User: The target is an IrrE N-terminal-like domain-containing protein from Bacteroidales.

Target sequence: MASKKKPAIHLFANEQFPRRLWIVKDAPYSWVKERFKGINGNEITEYTKDEAKAVTYPEIQYLQSKEYGILIVILDNQMSVADCAHEAGHFVLSLYQAIGEDVSVNHQETFCYLLGYATDCLNQVIKNRYRPMFDGSQEL

Starting minibinder: SLQAELILDQGSLKIQEKIQKSGLSNENKSNLYDLLMEMRNKAEDRVDAIEEELGEPISEERVQEIIDEVNNEKSSKIAALQ

A model of the two together, with the target as the first chain:
């Protein structure tokens, strides 16, 4: 029987984007709501592990620091890199919707950068082995 | 306790950000991150053990003292980032 792992919050600071990204895995909803609240203090929407391998909260507050940012909760620890890219797509689209931006096929670089960034961050947390993933040279 | 966990979480996030913004190589950043996670877990285990023995939560000051003790025992680099 493996020992019980406690959830941890993983911060990814993006200097080019004024929002923090937190990623958590192995965390039940009750654990997450003790640490994060939605905009205006609203309780975050409870999630279930039905159709999604991850849930994105594009407008969230970390309670201890009162900082705003984006939270991704990983629900499936068996996510492949392809799954990470899929969920990263949801992340970028949710972010665009939250800030009122439209995705434009004529101005693609920000979207593509964020997609790759989020894919890499998710994969690092899934692998729980940051040495290769922080190097930036590792395959996803 | 929940309060102790929140202190540990916030402390970990502050150091994570410092590592990420440092001028260190990606390999050194990864090594420090692994060490940070190890020491965070050790600090939590010590807090849990003390609170179990006492039967009640310990103070925020005591939690921070335990964090400092664990960090100083394992890595001067992590301690310097606090």
């Amino acid at each position: 029987m493996a020992s019980k792992k406690k959830p941890a919050i993983h911060l990814f600071a993006n200097e080019q984007f004024p929002r923090r990204l937190w990623i958590v895995k192995d965390a039940p909803y009750s654990w997450v709501k003790e640490r994060f609240k939605g905009i205006n203090g609203n309780e975050i929407t409870e999630y279930t592990k039905d159709e999604a391998k991850a849930v994105t909260y594009p407008e969230i507050q970390y309670l201890q620091s009162k900082e705003y940012g984006i939270l991704i909760v990983i629900l499936d620890n068996q996510m492949s890199v392809a799954d990470c890219a899929h969920e990263a797509g949801h992340f970028v689209l949710s972010l665009y919707q939250a800030i009122g931006e439209d995705v434009s096929v004529n101005h693609q670089e920000t979207f593509c950068y964020l997609l790759g960034y989020a894919t890499d961050c998710l994969n690092q947390v899934i692998k729980n082995r940051y040495r290769p993933m922080f190097d930036g040279s590792q395959e996803l | 306790s929940l309060q102790a966990e929140l202190i540990l979480d916030q402390g970990s996030l502050k150091i994570q950000e410092k590592i990420q913004k440092s001028g260190l190589s990606n390999e050194n950043k990864s090594n420090l991150y692994d060490l940070l996670m190890e020491m965070r877990n050790k600090a939590e285990d010590r807090v849990d053990a003390i609170e179990e023995e006492l039967g009640e939560p310990i103070s925020e000051e005591r939690v921070q003292e335990i964090i400092d003790e664990v960090n100083n025992e394992k890595s001067s680099k992590i301690a310097a980032l606090q």

Advisor: The structures and binding effects here are model predictions, so experiments might show something different.

User: What happens with binder Glu17 to Trp? In helix 1, this glutamate rests against target Leu11 and forms a salt bridge with Arg20.

Advisor: Computed binding drops sharply from the starting design, which remains the current lead. No reliable bound arrangement emerges, probably because tryptophan adds bulk and cannot pair with the arginine's charge.

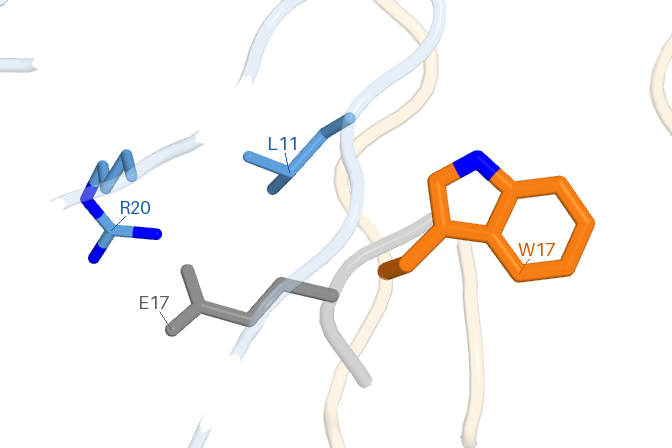
Glu17 to Trp overlaid on the earlier pose, with the old side chain gray, the new one orange, and target Leu11 and Arg20 blue. Only one of the repeated predictions is pictured each time, with dashes for its possible hydrogen bonds; a bond that most other predictions lack is treated as absent in the text.

User: How about binder Gln10 to Asp with Asp34 to Asn? Gln10, in helix 1, makes backbone-involving hydrogen bonds with target Tyr62 and Gln64. Asp34, in helix 2, has no consistent contact.

Advisor: The pair is strongly disfavored by the calculation, and the binder's placement becomes uncertain. A shorter, charged aspartate may fail to reproduce glutamine's fit against Gln64, though neither mutation is isolated.

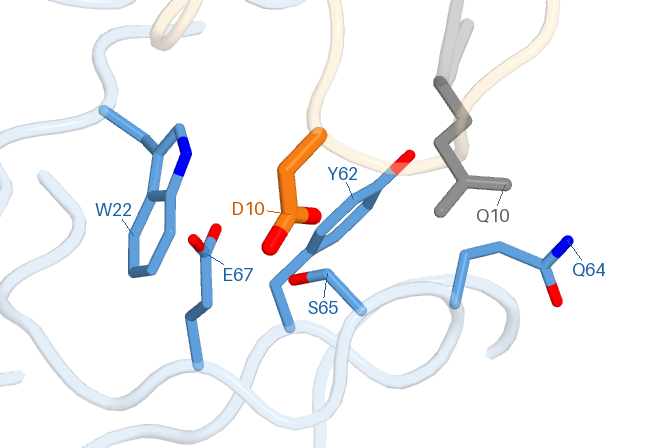
Gln10 to Asp on the earlier pose, near target Tyr62 and Gln64.

User: Binder Leu6, in helix 1, lies against target Arg35 and Gln64. What does Leu6 to Glu do?

Advisor: It is expected to reduce affinity greatly, and leaves no trustworthy model of the complex. Although a nearby arginine might seem to invite an acid, this spot may need leucine to cover the nonpolar stretches of those target side chains.

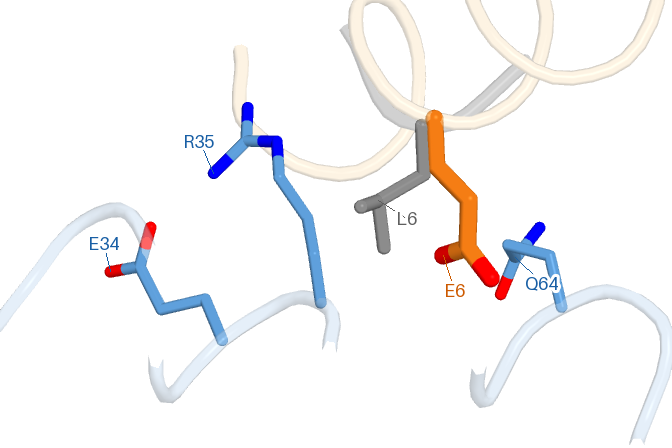
Leu6 to Glu on the earlier pose, beside target Glu34, Arg35 and Gln64.

User: And binder Leu13 to Tyr with Glu44 to Gln? Leu13, in helix 1, nestles among target Ile9, Leu11, Trp22 and Tyr62. Glu44, in helix 2, touches target Lys6 and pairs with its charge.

Advisor: This is a much poorer predicted binder, with no dependable placement. Tyrosine's hydroxyl may be unwelcome in that hydrophobic patch, but the two mutations' effects cannot be separated.

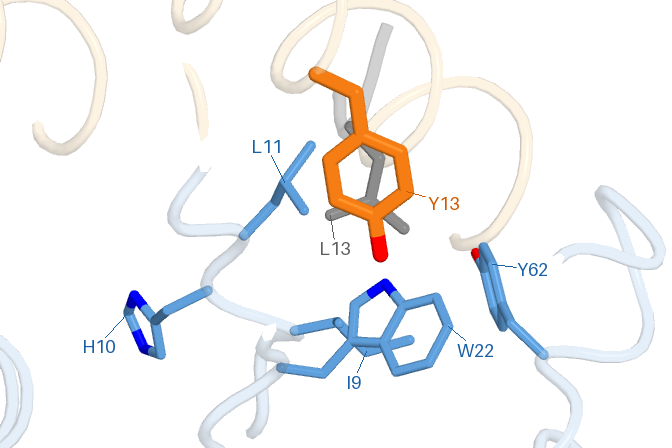
Leu13 to Tyr among target Ile9, Leu11, Trp22 and Tyr62.

User: What about Asn26 to Gln with Asp34 to Asn? Both sit in binder helix 2 without lasting target contacts.

Advisor: Computed binding is essentially unchanged, so neither is kept. Gln26 reaches target Pro132 and hydrogen-bonds to Asp135, while Asn34 only grazes target Tyr130. Elsewhere, binder Glu5 gains a salt bridge to target Lys6, but binder Glu17 comes near the similarly charged target Glu67. Gains and costs may cancel.

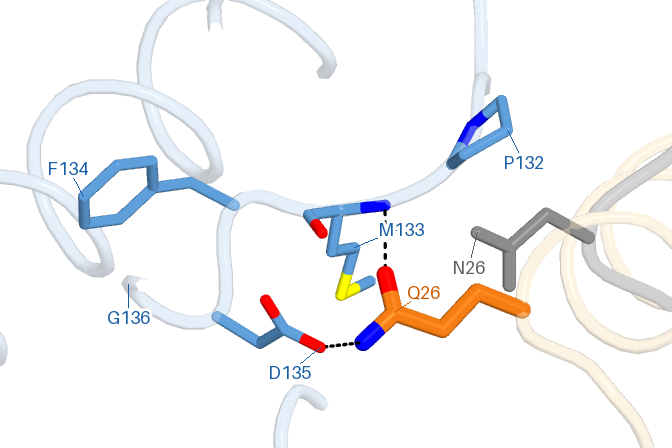
Asn26 to Gln near target Pro132, Met133 and Asp135.

User: Suppose binder Leu13 to Ile, at the hydrophobic patch, comes with Lys21 to Phe, a helix 1 position lacking a regular partner?

Advisor: Predicted affinity falls steeply, and the model cannot settle on a complex. Isoleucine branches closer to the backbone, which may suit both the patch and the helix less well. Phe21 could also contribute.

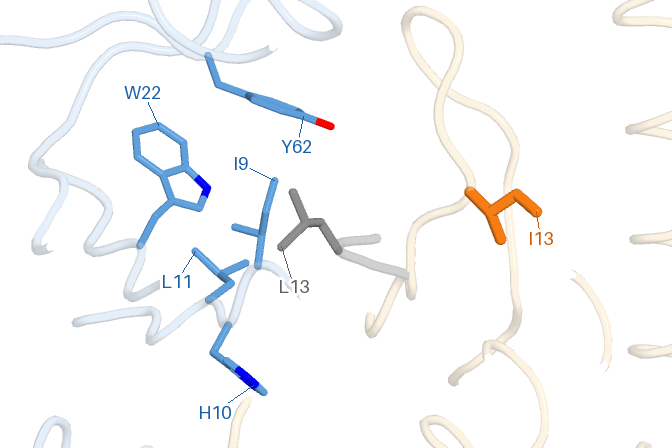
Leu13 to Ile on the earlier pose, with target Ile9, Leu11, Trp22 and Tyr62.

User: Binder Gln16, in helix 1, hydrogen-bonds to the backbone of target Ile9 and Leu11. How does Gln16 to Trp fare?

Advisor: The calculation heavily disfavors it and yields no convincing bound structure. Glutamine's amide can both donate and accept hydrogen bonds along an exposed backbone, a role the bulky indole probably cannot fill.

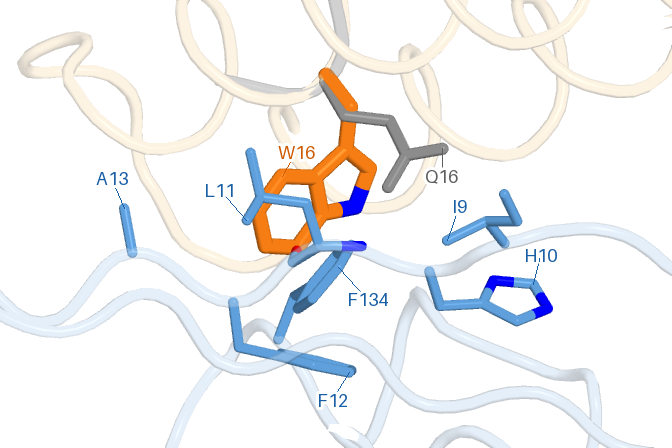
Gln16 to Trp on the earlier pose, alongside target Ile9, His10 and Leu11.

User: What follows from binder Leu13 to His with Lys29 to Phe? Leu13 fills the hydrophobic patch, while Lys29, in helix 2, makes no persistent contact.

Advisor: Together they are expected to reduce affinity severely, and the new contacts are unresolved. Burying a polar histidine among nonpolar groups is a plausible cost, although an effect of Phe29 cannot be excluded.

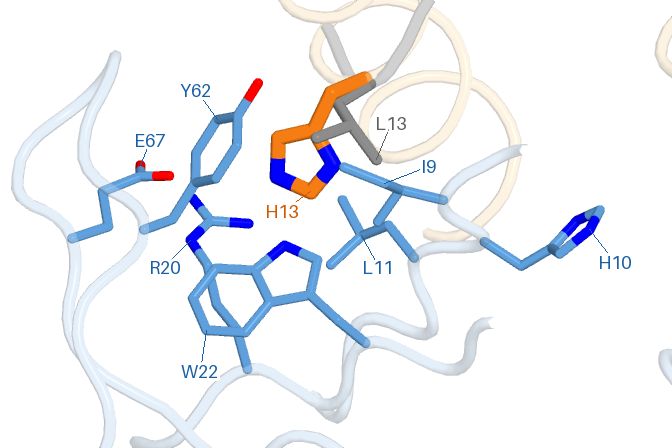
Leu13 to His on the earlier pose, near target Ile9, Leu11, Trp22 and Tyr62.

User: And binder Leu13 to Arg alone, at that same patch?

Advisor: Computed binding goes far down, with no reliable placement. Here the loss belongs to position 13, likely because a long, charged side chain is costly to remove from water and fit against target Ile9, Leu11 and Trp22.

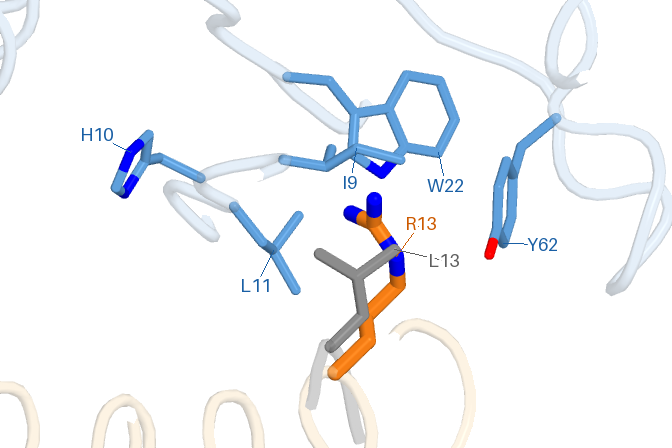
Leu13 to Arg on the earlier pose, facing target Ile9, Leu11, Trp22 and Tyr62.

User: In helix 2, binder Ser30 hydrogen-bonds to the backbone of target Tyr130. What does Ser30 to Leu give?

Advisor: A poorer predicted binder, so the starting design is still the current lead. Leucine trades the hydrogen bond for contact with target Arg129 and Tyr130. Its bulk may keep the helix from sitting comfortably against this loop.

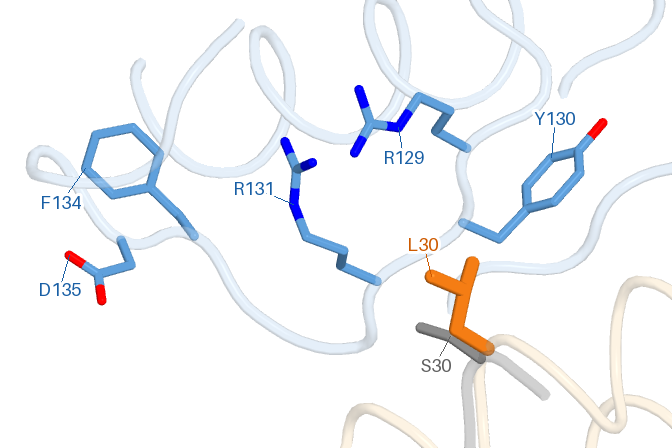
Ser30 to Leu beside target Arg129, Tyr130 and Arg131.

User: How about binder Asn26 to Gln with Ser30 to Gly? Asn26 has no stable partner, and Ser30 has that bond to target Tyr130.

Advisor: This variant is expected to enhance affinity and becomes the current lead, carrying both mutations forward. Gln26 meets target Pro132 and hydrogen-bonds to the Met133 backbone, while Gly30 just brushes Tyr130. Serine's bond therefore seems dispensable, and a smaller residue may let the loop settle closer. Gln26 brings no gain when paired with Asn34, which suggests a role for glycine but does not isolate it.

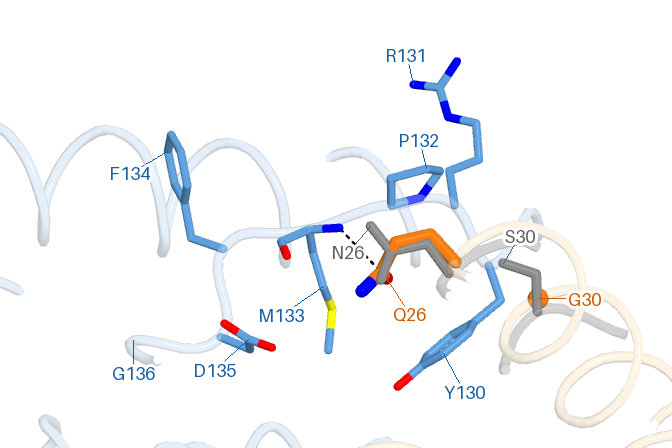
Asn26 to Gln and Ser30 to Gly, with target Tyr130, Pro132 and Met133.

User: Does binder Ile7 to Val matter? This helix 1 residue has no sustained target contact.

Advisor: Computed binding stays level with the current lead, which keeps Ile7. Valine finds no partner either, so the trim probably goes unfelt at the interface.

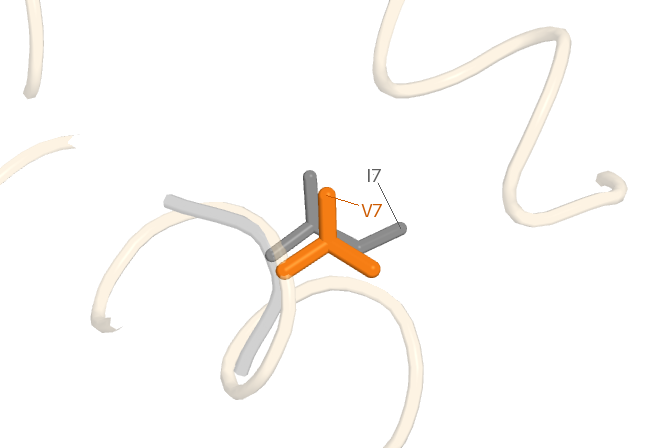
Ile7 to Val, with no target residue close enough to draw.

User: What of binder Leu13 to Gly, removing the side chain that touches target Ile9, Leu11, Trp22 and Tyr62?

Advisor: It is a far poorer predicted binder, without a well-defined complex. Glycine presumably leaves the patch uncovered and may also loosen helix 1.

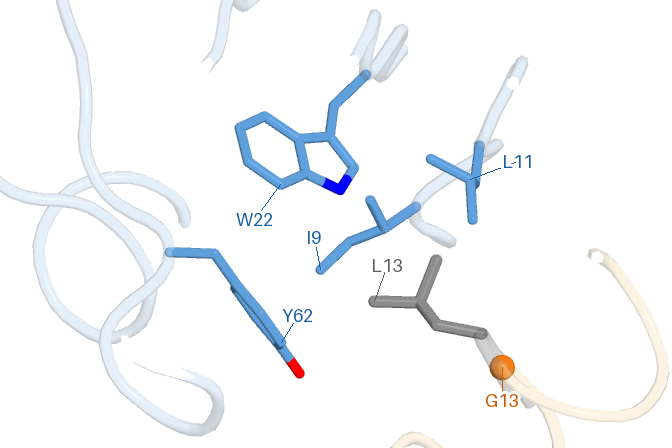
Leu13 to Gly on the earlier pose, opposite target Ile9, Leu11, Trp22 and Tyr62.

User: And binder Leu13 to Phe, among those same neighbors?

Advisor: The calculation has no clear preference, so Leu13 stays. Phenylalanine keeps leucine's partners, suggesting that the patch accepts a ring if it is nonpolar. Nearby changes may offset each other: for example, binder Gln3 gains a hydrogen bond to target Gln64, while binder Asp9 loses its salt bridge to target Arg35.

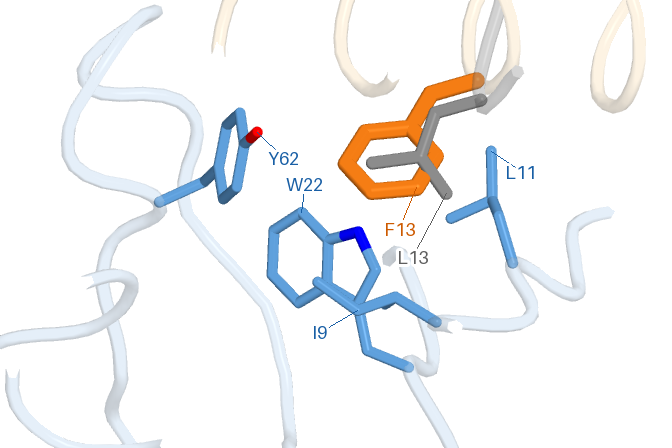
Leu13 to Phe amid target Ile9, Leu11, Trp22 and Tyr62.

User: In the current lead, binder Glu44 leans on target Lys6 without a salt bridge. What happens with Glu44 to Phe?

Advisor: Computed binding goes up, making this the current lead. Phe44 also lies against Lys6, and its ring may cover the lysine's hydrocarbon stem better. Other gains may help: binder Glu5 pairs with Lys6, binder Gln16 presses against target Leu11, and binder Arg40 hydrogen-bonds to the backbone of target Pro7.

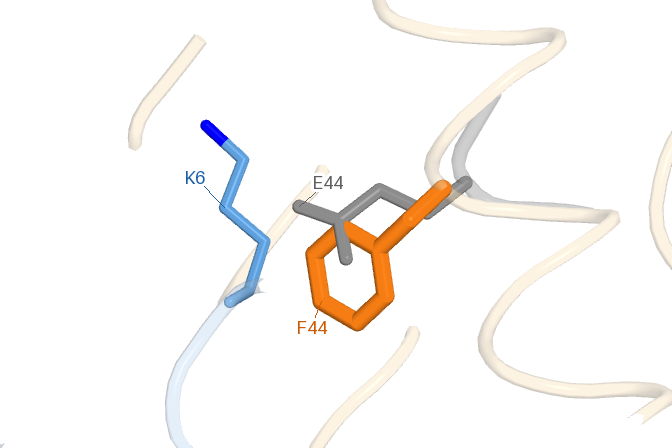
Glu44 to Phe next to target Lys6.

User: Binder Glu5, in helix 1, now forms salt bridges with target Lys6 and Arg35. What about Glu5 to Ala?

Advisor: That mutation is disfavored by the calculation and is not kept. Alanine hardly reaches Arg35, and binder Gln16 loses its packing against target Leu11. The missing charge pairing likely outweighs a new hydrogen bond from binder Arg40 to the Lys6 backbone.

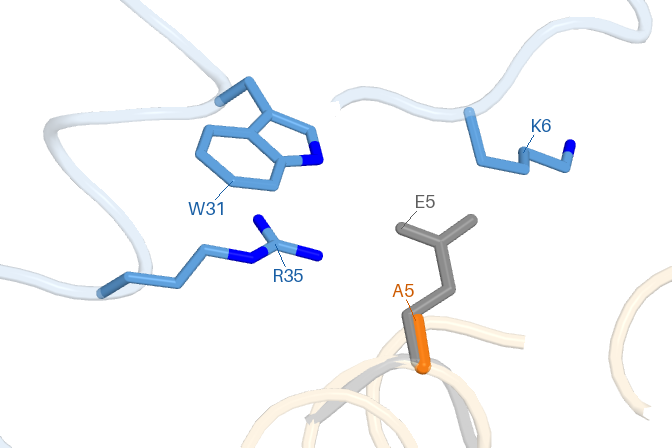
Glu5 to Ala near target Lys6, Trp31 and Arg35.

User: How does Met37 to Lys with Phe44 to Leu fare, in binder helix 2? Met37 lightly touches target Ala8 and His10, and Phe44 rests on target Lys6.

Advisor: The pair is expected to reduce affinity substantially, so the current lead stands. The binder shifts, with Lys37 skimming target Glu15 and Leu44 holding no contact. Binder Leu13 and Gln16 also lose their packing against target Trp22 and Leu11, respectively. The added charge, the lost ring or both could be responsible.

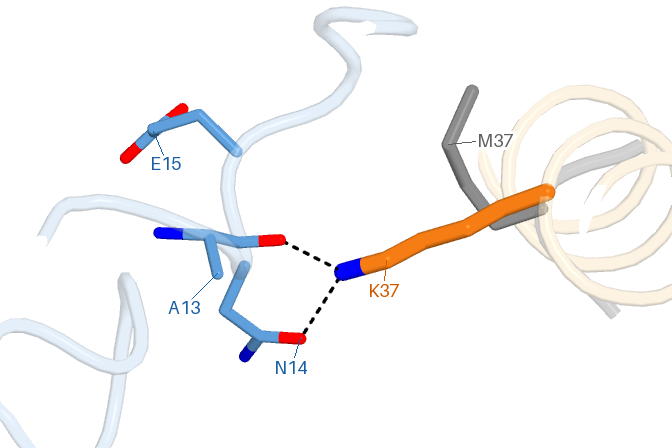
Met37 to Lys with the old binder overlaid on the new pose, near target Ala13, Asn14 and Glu15.

User: Which design is best overall?

Advisor: The one carrying Asn26 to Gln, Ser30 to Gly and Glu44 to Phe. It is a far better predicted binder than the start, with a confidently modelled interface.

Final sequence: SLQAELILDQGSLKIQEKIQKSGLSQENKGNLYDLLMEMRNKAFDRVDAIEEELGEPISEERVQEIIDEVNNEKSSKIAALQ

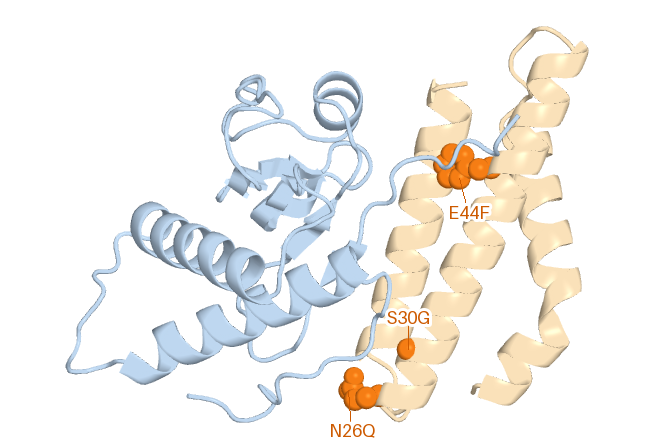
The final complex, with the target pale blue, the binder pale orange and side chains that differ from the start as orange spheres.

User: What does this target want from a binder?

Advisor: On binder helix 1, the predictions favor leucine or phenylalanine at position 13 for the hydrophobic patch, Leu6 against target Arg35, and Gln16 along the target backbone. Binder Gln10 and Gln20 add hydrogen bonds. Acids suit position 5, facing target Lys6 and Arg35, and position 17, facing target Arg20.

On helix 2, they favor Gln26 together with Gly30 beside the target's Tyr130 loop, and Phe44 against target Lys6. In the final model, binder Glu27, Asn31 and Asp34 also engage target Arg131, though no variant isolates their value.

The predictions argue against arginine or glycine at binder position 13, glutamate at 6, tryptophan at 16 or 17, leucine at 30 and alanine at 5. Polar rings or isoleucine at 13, aspartate at 10, and Lys37 with Leu44 also look unfavorable, on the weaker evidence of paired mutations.